User: How can an antibody grip a surface where greasy helix side chains lie beside arginines and exposed backbone? The target is a thioredoxin domain-containing protein from the Burkholderia cepacia complex.

Target sequence: MLKVESPAQLSGQVLTASKALLFLTKPGCPESPVVKDRLERIAGRNSSLVIAMADMSRVPGLATVLKVSQSPTVVLFRRGQRISELTGRMTGMQIQALVDSVHW

Starting antibody Fv, numbered sequentially along each chain: VH: EVQLVESGGDLVKPGGSLKLSCAASRFTFILSLMSWVRQTPDKRLEWVATILYNGSKKYYPDSVKGRFTISRDNAKNTLYLQMSSLRSEDTAMYYCARNGFDGIDYWGQGTSVTVSS VL: DVVMTQTPLSLPVSLGDQASISCRSSQSLVYSNGNSFLHWYLQKPGQSPKVLMYKASNRASGVSDRFSGSGSGTDFTLKISRVEAEDLGVYFCSQTLDGQLTFGAGTKLELK

Backbone model:
Amino acid sequence: MLKVESPAQLSGQVLTASKALLFLTKPGCPESPVVKDRLERIAGRNSSLVIAMADMSRVPGLATVLKVSQSPTVVLFRRGQRISELTGRMTGMQIQALVDSVHW
Amino acid sequence: EVQLVESGGDLVKPGGSLKLSCAASRFTFILSLMSWVRQTPDKRLEWVATILYNGSKKYYPDSVKGRFTISRDNAKNTLYLQMSSLRSEDTAMYYCARNGFDGIDYWGQGTSVTVSS
Amino acid sequence: DVVMTQTPLSLPVSLGDQASISCRSSQSLVYSNGNSFLHWYLQKPGQSPKVLMYKASNRASGVSDRFSGSGSGTDFTLKISRVEAEDLGVYFCSQTLDGQLTFGAGTKLELK
Repeated sequence: MLKVESPAQLSGQVLTASKALLFLTKPGCPESPVVKDRLERIAGRNSSLVIAMADMSRVPGLATVLKVSQSPTVVLFRRGQRISELTGRMTGMQIQALVDSVHW
Repeated sequence: EVQLVESGGDLVKPGGSLKLSCAASRFTFILSLMSWVRQTPDKRLEWVATILYNGSKKYYPDSVKGRFTISRDNAKNTLYLQMSSLRSEDTAMYYCARNGFDGIDYWGQGTSVTVSS
Repeated sequence: DVVMTQTPLSLPVSLGDQASISCRSSQSLVYSNGNSFLHWYLQKPGQSPKVLMYKASNRASGVSDRFSGSGSGTDFTLKISRVEAEDLGVYFCSQTLDGQLTFGAGTKLELK
């Protein structure tokens, strides 16, 4: 899983992918370890899917640009375009359904 | 407030070339897809080009493919459109556009290109 | 290519009227996730276009609640509940499915 610590990493390593999931979290979010594990399992089954994680408190302006205020949030990108997202408590089945909602 | 300022529009002859620039400020440029959209004299809007965040992929409609090249300099927060083999139907107001995560959300003031003998 | 058809092309109104503008696409603008990749723009006289609505029904920041968008798939509608002078101009619909952009021909909202 890529760890995004700057806008340059986000743009160069995540948003250039044909398909990507971006996991957005805040410090102290109790769901973060669970969501991280679920994302890694999904990526293991989907070799062309880029997965990345960003702490919104460490990347200035990221929450504003992405219009995301809640943690955890997982955003699906296709060819740099935001397609859909999940917020709050989420299961591995819900994340997989998000990925499957788009014909690649 | 997002600011997009186009420049470089001019009167050129058919077959000529022209390079447009767009200075971007007051937003995180490298997190934006950038596009050029033109408005022809009949007021119709036509998409011209889109460029991904790092410039690795570029998209064009058939009407300009092979003649126009979009590029960006992320260090200078600047978007470019290199136009060549210009035709009279390329006459338009050319807008720089920020293609946000939910479609185009900001347009510049435009720069005028006239292709005439 | 996705063709966008707007009706009417000209819409004369009196201030205070309701107004309704239609946009139809030649193919569905909805992914299986339910989002519609259709957007509305207003170009006031002498100005560049500005975003009015995104993803069919979401108002852009600062847009009056007199504007509402509806529709899904291929048929979309923009409504203005009470037309004010500042609403006059040309309305464009646009699609962004699969990274391509096409625009409707525009609807000119003008005083009778």

Expert: It must cover nonpolar patches while giving buried polar groups partners. The target offers Leu15, Val65 and Leu66 in helices, and a strand-and-loop stretch from Phe77 to Ser84 bearing Arg78, Arg79 and Arg82. Every structure and outcome here is a computed prediction, not a measurement.

User: What happens with heavy-chain Leu31Ile + Asn54Asp and light-chain Gly99Ala?

Expert: The variant is predicted to bind worse. Heavy-chain Leu31 lay against target Pro7, Leu10 and Val65, heavy-chain Asn54 against Thr16, and light-chain Gly99 grazed Gln81. No reliable pose emerges, so the cause is unresolved.

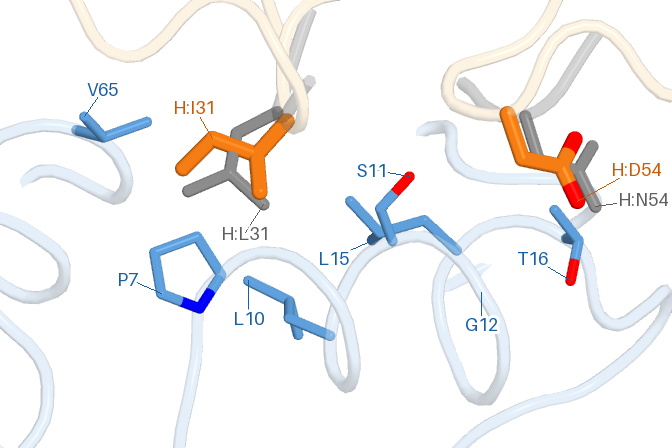
Heavy-chain Leu31Ile + Asn54Asp near target Pro7, Leu10 and Thr16, with old side chains gray, new ones orange and target residues blue. Here and below, any dashes link polar atoms that lie close in one sampled model; only those that persist from model to model count as bonds in the text.

User: And heavy-chain Asp102Asn with light-chain Ser32Met + Tyr54Trp?

Expert: These are predicted to destabilize the complex. Asparagine cannot keep the salt bridge to target Arg82, nor methionine the serine's hydrogen bond to target Ser101's backbone. Light-chain Tyr54 had no consistent contact. The new pose is too uncertain to apportion blame.

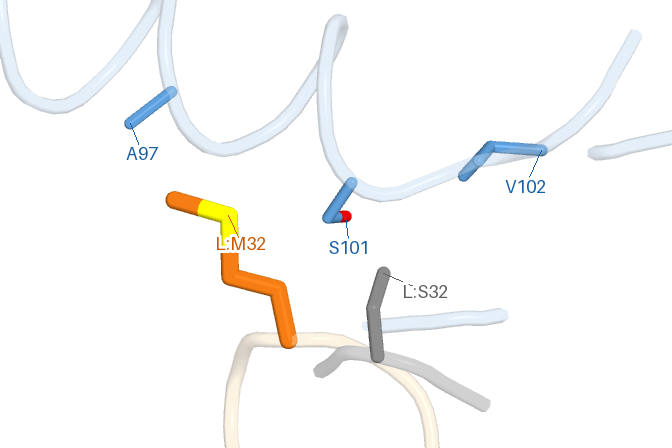
Light-chain Ser32Met beside target Ser101 and Val102.

User: What about heavy-chain Tyr53His alone?

Expert: It is predicted to bind worse. This CDR-H2 tyrosine covered target Ser11 and Leu15 and hydrogen-bonded to Gly80's backbone. Histidine may fit that spot poorly, though no dependable pose shows how.

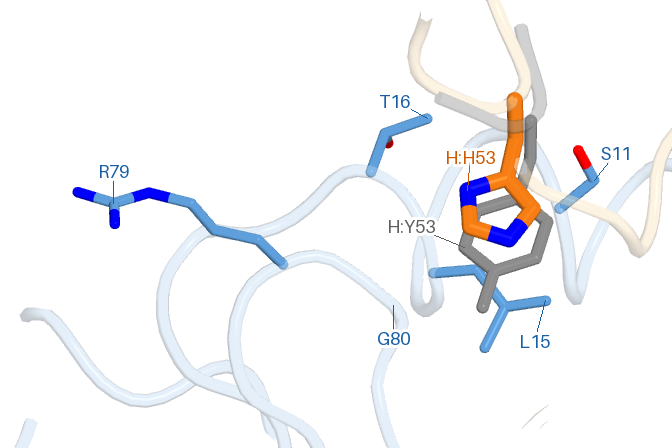
Heavy-chain Tyr53His near target Ser11, Leu15 and Gly80.

User: Next is heavy-chain Leu33Asp with light-chain Tyr31Ile + Asp98Ser.

Expert: Much worse binding is predicted, with no settled pose. Light-chain Tyr31 hydrogen-bonded to target Arg78 and Asp98 formed a salt bridge with it, so losing both partners may be costly. Heavy-chain Leu33 only brushed target Gly80.

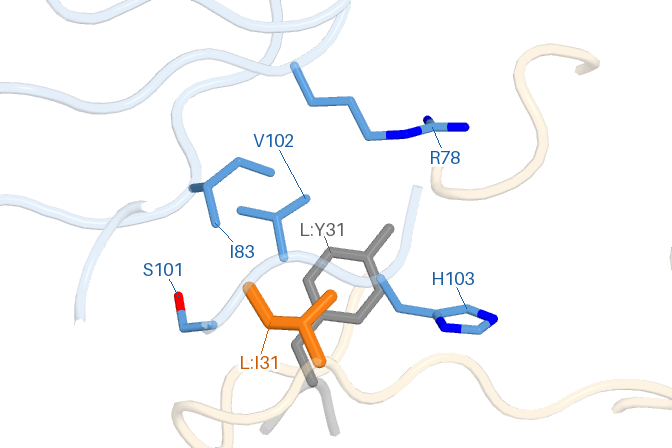
Light-chain Tyr31Ile near target Arg78 and Ile83.

User: How does heavy-chain Asp102Ser fare?

Expert: It is predicted to bind better and becomes the baseline. This CDR-H3 position loses its salt bridge to target Arg82 and makes no lasting contact. Meanwhile light-chain Tyr31 gains a backbone hydrogen bond with target His103, and light-chain Ser32 trades its bond to Ser101 for contact with Ile83 and Val102. The benefit may come from that resettling of CDR-L1.

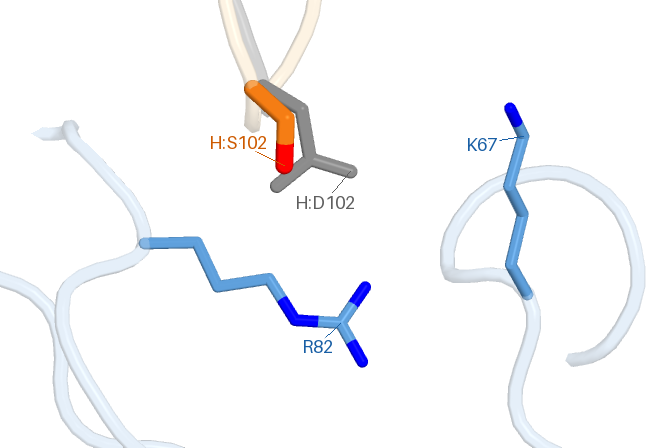
Heavy-chain Asp102Ser near target Lys67 and Arg82.

User: On that baseline, what does heavy-chain Leu33Arg do?

Expert: The change is predicted to destabilize the complex. Arginine reaches further, lying against target Gly80 and Gln81, and heavy-chain Phe101 gains a backbone bond with Arg82. However, the light chain's new contacts from the previous round disappear, which may outweigh these gains.

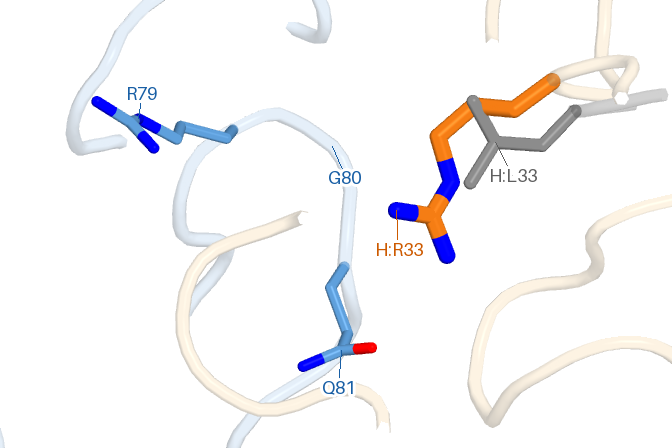
Heavy-chain Leu33Arg beside target Arg79, Gly80 and Gln81.

User: Then heavy-chain Leu31Ser with light-chain Tyr31Phe + Asn33His?

Expert: This set is predicted to bind far worse and cannot be placed reliably. Serine offers less nonpolar surface to target Pro7, Leu10 and Val65. The light-chain changes may also disturb Tyr31's backbone bond with target His103 and Asn33's hydrogen bond to Ser84.

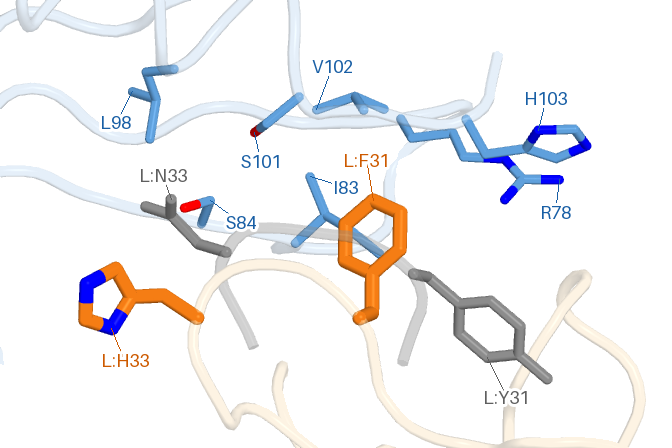
Light-chain Tyr31Phe + Asn33His, overlaid on the earlier pose near target Ile83, Ser84 and His103.

User: What about light-chain Tyr31Leu by itself?

Expert: It is predicted to destabilize the complex greatly. Leucine only skims target Ile83, Ser101 and Val102, the backbone bond with His103 goes, and neighboring light-chain Ser32 loses its packing. A larger, flat side chain probably helps seat this loop.

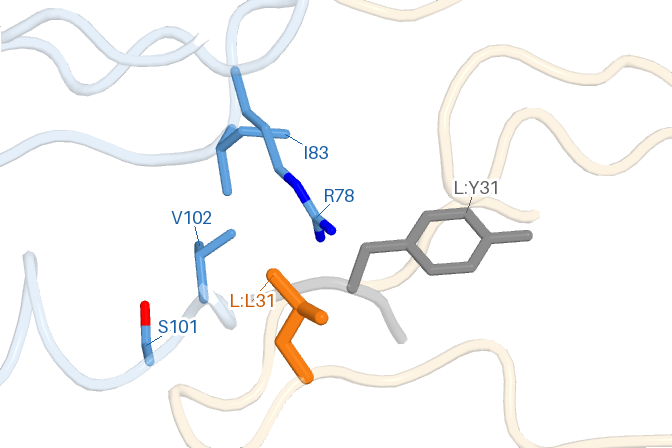
Light-chain Tyr31Leu near target Ile83, Ser101 and Val102.

User: How about heavy-chain Leu33Arg + Ser102Asp with light-chain Gly99Leu?

Expert: Together they are predicted to bind better, and all three enter the baseline. Heavy-chain Arg33 hydrogen-bonds to target Arg79's backbone, heavy-chain Asp102 restores the Arg82 salt bridge, and light-chain Leu99 rests against Arg79. Since Leu33Arg alone was unfavorable, its companions evidently matter, though their shares cannot be separated.

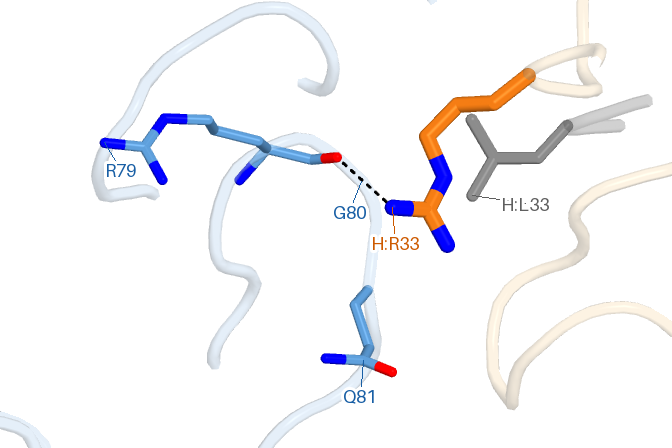
Heavy-chain Leu33Arg with target Arg79, Gly80 and Gln81.

User: Now heavy-chain Arg33Leu + Gly100Ser with light-chain Thr96Ser?

Expert: The prediction is far worse binding, without a trustworthy pose. Leucine forfeits the side-chain bond to target Arg79's backbone. Heavy-chain Ser100 might crowd target Gly80, which glycine just touched, while light-chain Ser96 might weaken the hydrogen bonding to Gln81.

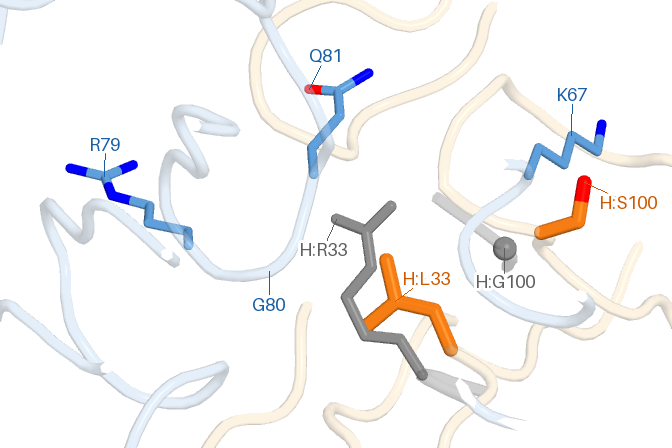
Heavy-chain Arg33Leu + Gly100Ser near target Arg79, Gly80 and Gln81.

User: And light-chain Thr96Asn?

Expert: It is predicted to bind about equally well, so the baseline stays. Like threonine, asparagine hydrogen-bonds to target Gln81 through both backbone and side chain. Heavy-chain Arg33 gains a bond to Gln81 while light-chain Asn35 loses its bond to Ile83, perhaps an even trade.

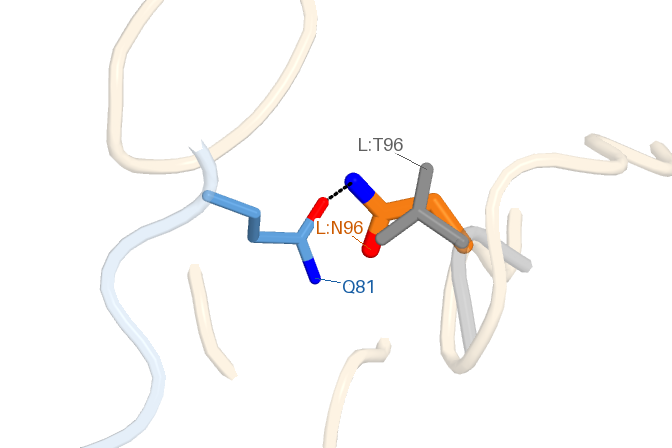
Light-chain Thr96Asn beside target Gln81.

User: What comes of heavy-chain Tyr53Arg + Phe101Arg with light-chain Ser32Lys?

Expert: They are predicted to destabilize the complex severely, and the pose is uncertain. Heavy-chain Phe101 nestled among target Leu15, Val65, Leu66 and Phe77, an unlikely home for a charge. All three changes add positive charge facing an arginine-rich surface, and they threaten bonds to target Gly80 and Ser101.

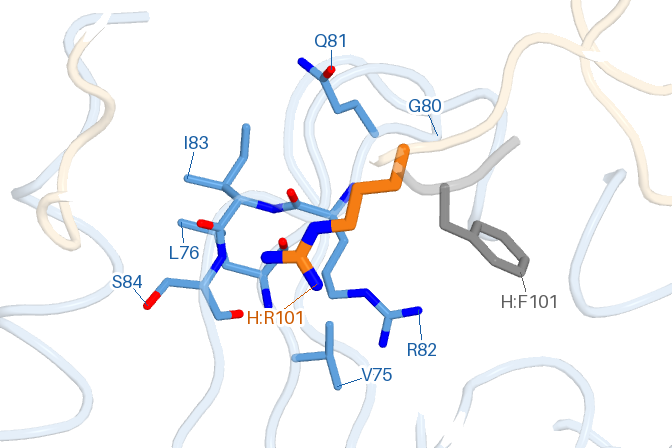
Heavy-chain Phe101Arg, overlaid on the earlier pose near target Gly80, Gln81 and Arg82.

User: And heavy-chain Gly103Arg with light-chain Asn35Tyr + Lys55Tyr?

Expert: This variant is predicted to bind much worse. Heavy-chain Arg103 sits near the like charge of target Lys67. The tyrosines lose the hydrogen bonds that light-chain Asn35 and Lys55 made to the backbone of target Ile83 and Arg82. Relieving the lysine's repulsion from Arg82 apparently does not compensate.

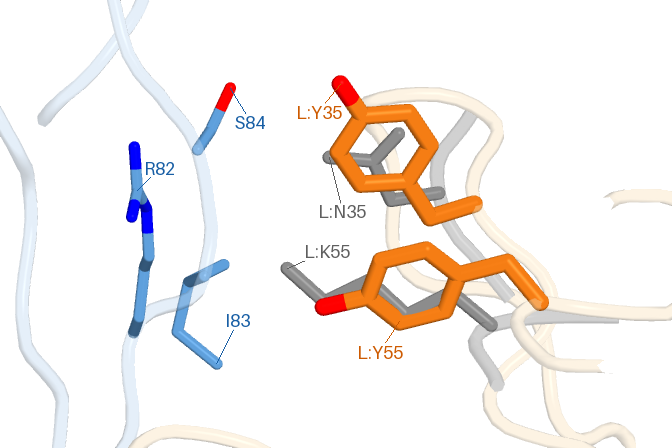
Light-chain Asn35Tyr + Lys55Tyr along target Arg82, Ile83 and Ser84.

User: What about heavy-chain Phe101Ser with light-chain Ser32Asp + Phe37Thr?

Expert: A large destabilization is predicted, with no clear pose. Heavy-chain Ser101 probably leaves the target's nonpolar pocket unfilled, and light-chain Thr37 offers less cover for Gln81 and Ile83. Light-chain Asp32 cannot donate the serine's side-chain bond to target Ser101's backbone.

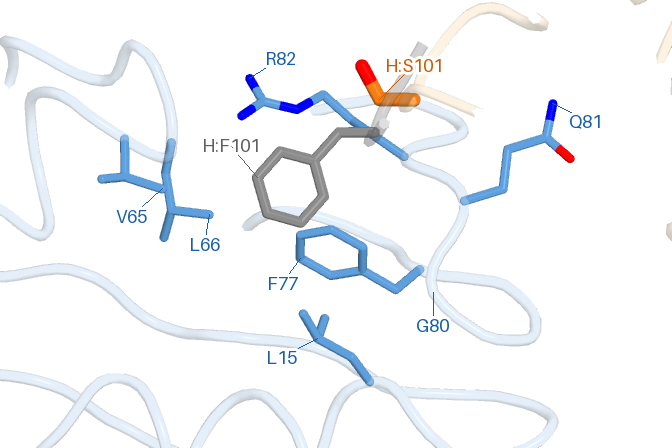
Heavy-chain Phe101Ser facing target Leu15, Val65, Leu66 and Phe77.

User: Next, heavy-chain Arg33Asn + Tyr53Ser with light-chain Tyr31Trp?

Expert: This combination is predicted to stabilize the complex and becomes the baseline. Light-chain Trp31 spreads across target Arg78, Ile83, His103 and Trp104, with a backbone bond to His103. Heavy-chain Asn33 keeps the bond to Arg79's backbone without a positive charge, and heavy-chain Tyr59 gains a bond to Arg79. Heavy-chain Ser53 hydrogen-bonds to target Ser11, so a ring is not essential there. No single change can claim the gain.

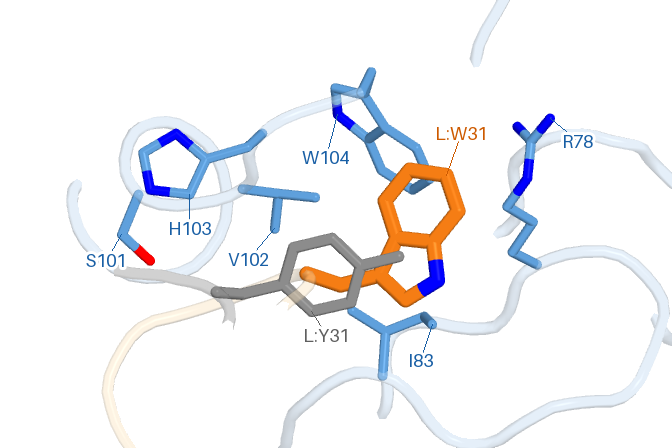
Light-chain Tyr31Trp among target Arg78, Ile83, His103 and Trp104.

User: How do heavy-chain Ile30Ala + Phe101Leu and light-chain Trp31Phe fare?

Expert: They are predicted to bind far worse. Heavy-chain Ala30 lets go of target Pro7 and Ala8, and heavy-chain Leu101 stays in the pocket but misses Val65. Light-chain Phe31 shifts toward target Leu76 and Leu98, leaving Arg78, His103 and Trp104. Each smaller side chain may contribute.

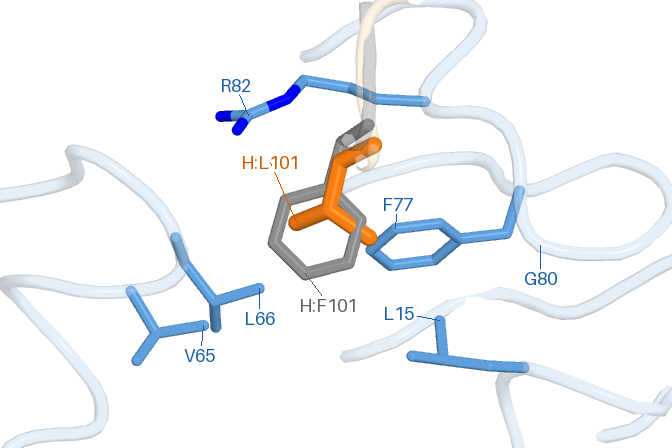
Heavy-chain Phe101Leu among target Leu15, Val65, Leu66 and Phe77.

User: And heavy-chain Ser53Ala + Phe101Trp with light-chain Leu99Phe?

Expert: Predicted binding is much worse. Heavy-chain Ala53 loses the bond to target Ser11. Heavy-chain Trp101 keeps the pocket contacts and bonds to Val65's backbone, but loses the backbone bond with Arg82. Light-chain Phe99 and heavy-chain Asn33 both lose hold of target Arg79, suggesting that the bulkier rings displace the loops.

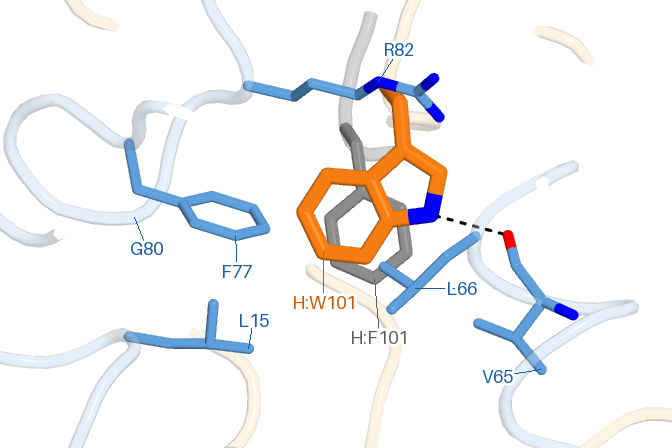
Heavy-chain Phe101Trp near target Val65, Phe77 and Arg82.

User: Which design comes out best overall?

Expert: The baseline from round 15 is predicted to bind far better than the start, with a confidently modelled interface. It carries heavy-chain Leu33Asn + Tyr53Ser and light-chain Tyr31Trp + Gly99Leu.

Final sequence: VH: EVQLVESGGDLVKPGGSLKLSCAASRFTFILSNMSWVRQTPDKRLEWVATILSNGSKKYYPDSVKGRFTISRDNAKNTLYLQMSSLRSEDTAMYYCARNGFDGIDYWGQGTSVTVSS VL: DVVMTQTPLSLPVSLGDQASISCRSSQSLVWSNGNSFLHWYLQKPGQSPKVLMYKASNRASGVSDRFSGSGSGTDFTLKISRVEAEDLGVYFCSQTLDLQLTFGAGTKLELK

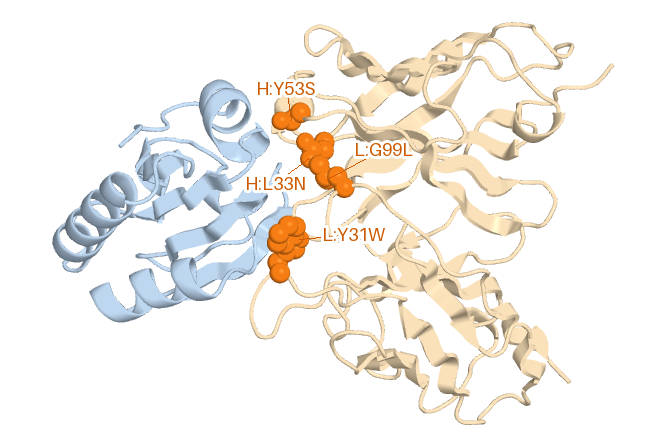
The final complex, with the target pale blue, the binder pale orange and side chains differing from the start as orange spheres.

User: What does this target want from a binder?

Expert: The predictions favor nonpolar anchors joined by hydrogen bonds. Heavy-chain Phe101 fills the pocket of target Leu15, Val65, Leu66 and Phe77, although its replacements all came with other changes. Light-chain position 31 favors a large aromatic able to hydrogen-bond, with tryptophan in the best design. Heavy-chain Ile30 and Leu31 cover the helix around target Pro7, while light-chain Phe37 and Leu99 shield Ile83, Gln81 and Arg79.

Between these, the predictions favor donors to the target's backbone at heavy-chain 33 and light-chain 35 and 55, and small polar residues at heavy-chain 53 and light-chain 32. Light-chain Asp98 pairs with target Arg78 and heavy-chain Asp102 with Arg82, though the latter bridge is dispensable in one setting.

They argue against shrinking the anchors, putting charge in the pocket or positive charge near target Lys67, and replacing the light chain's backbone-binding residues with bulky rings.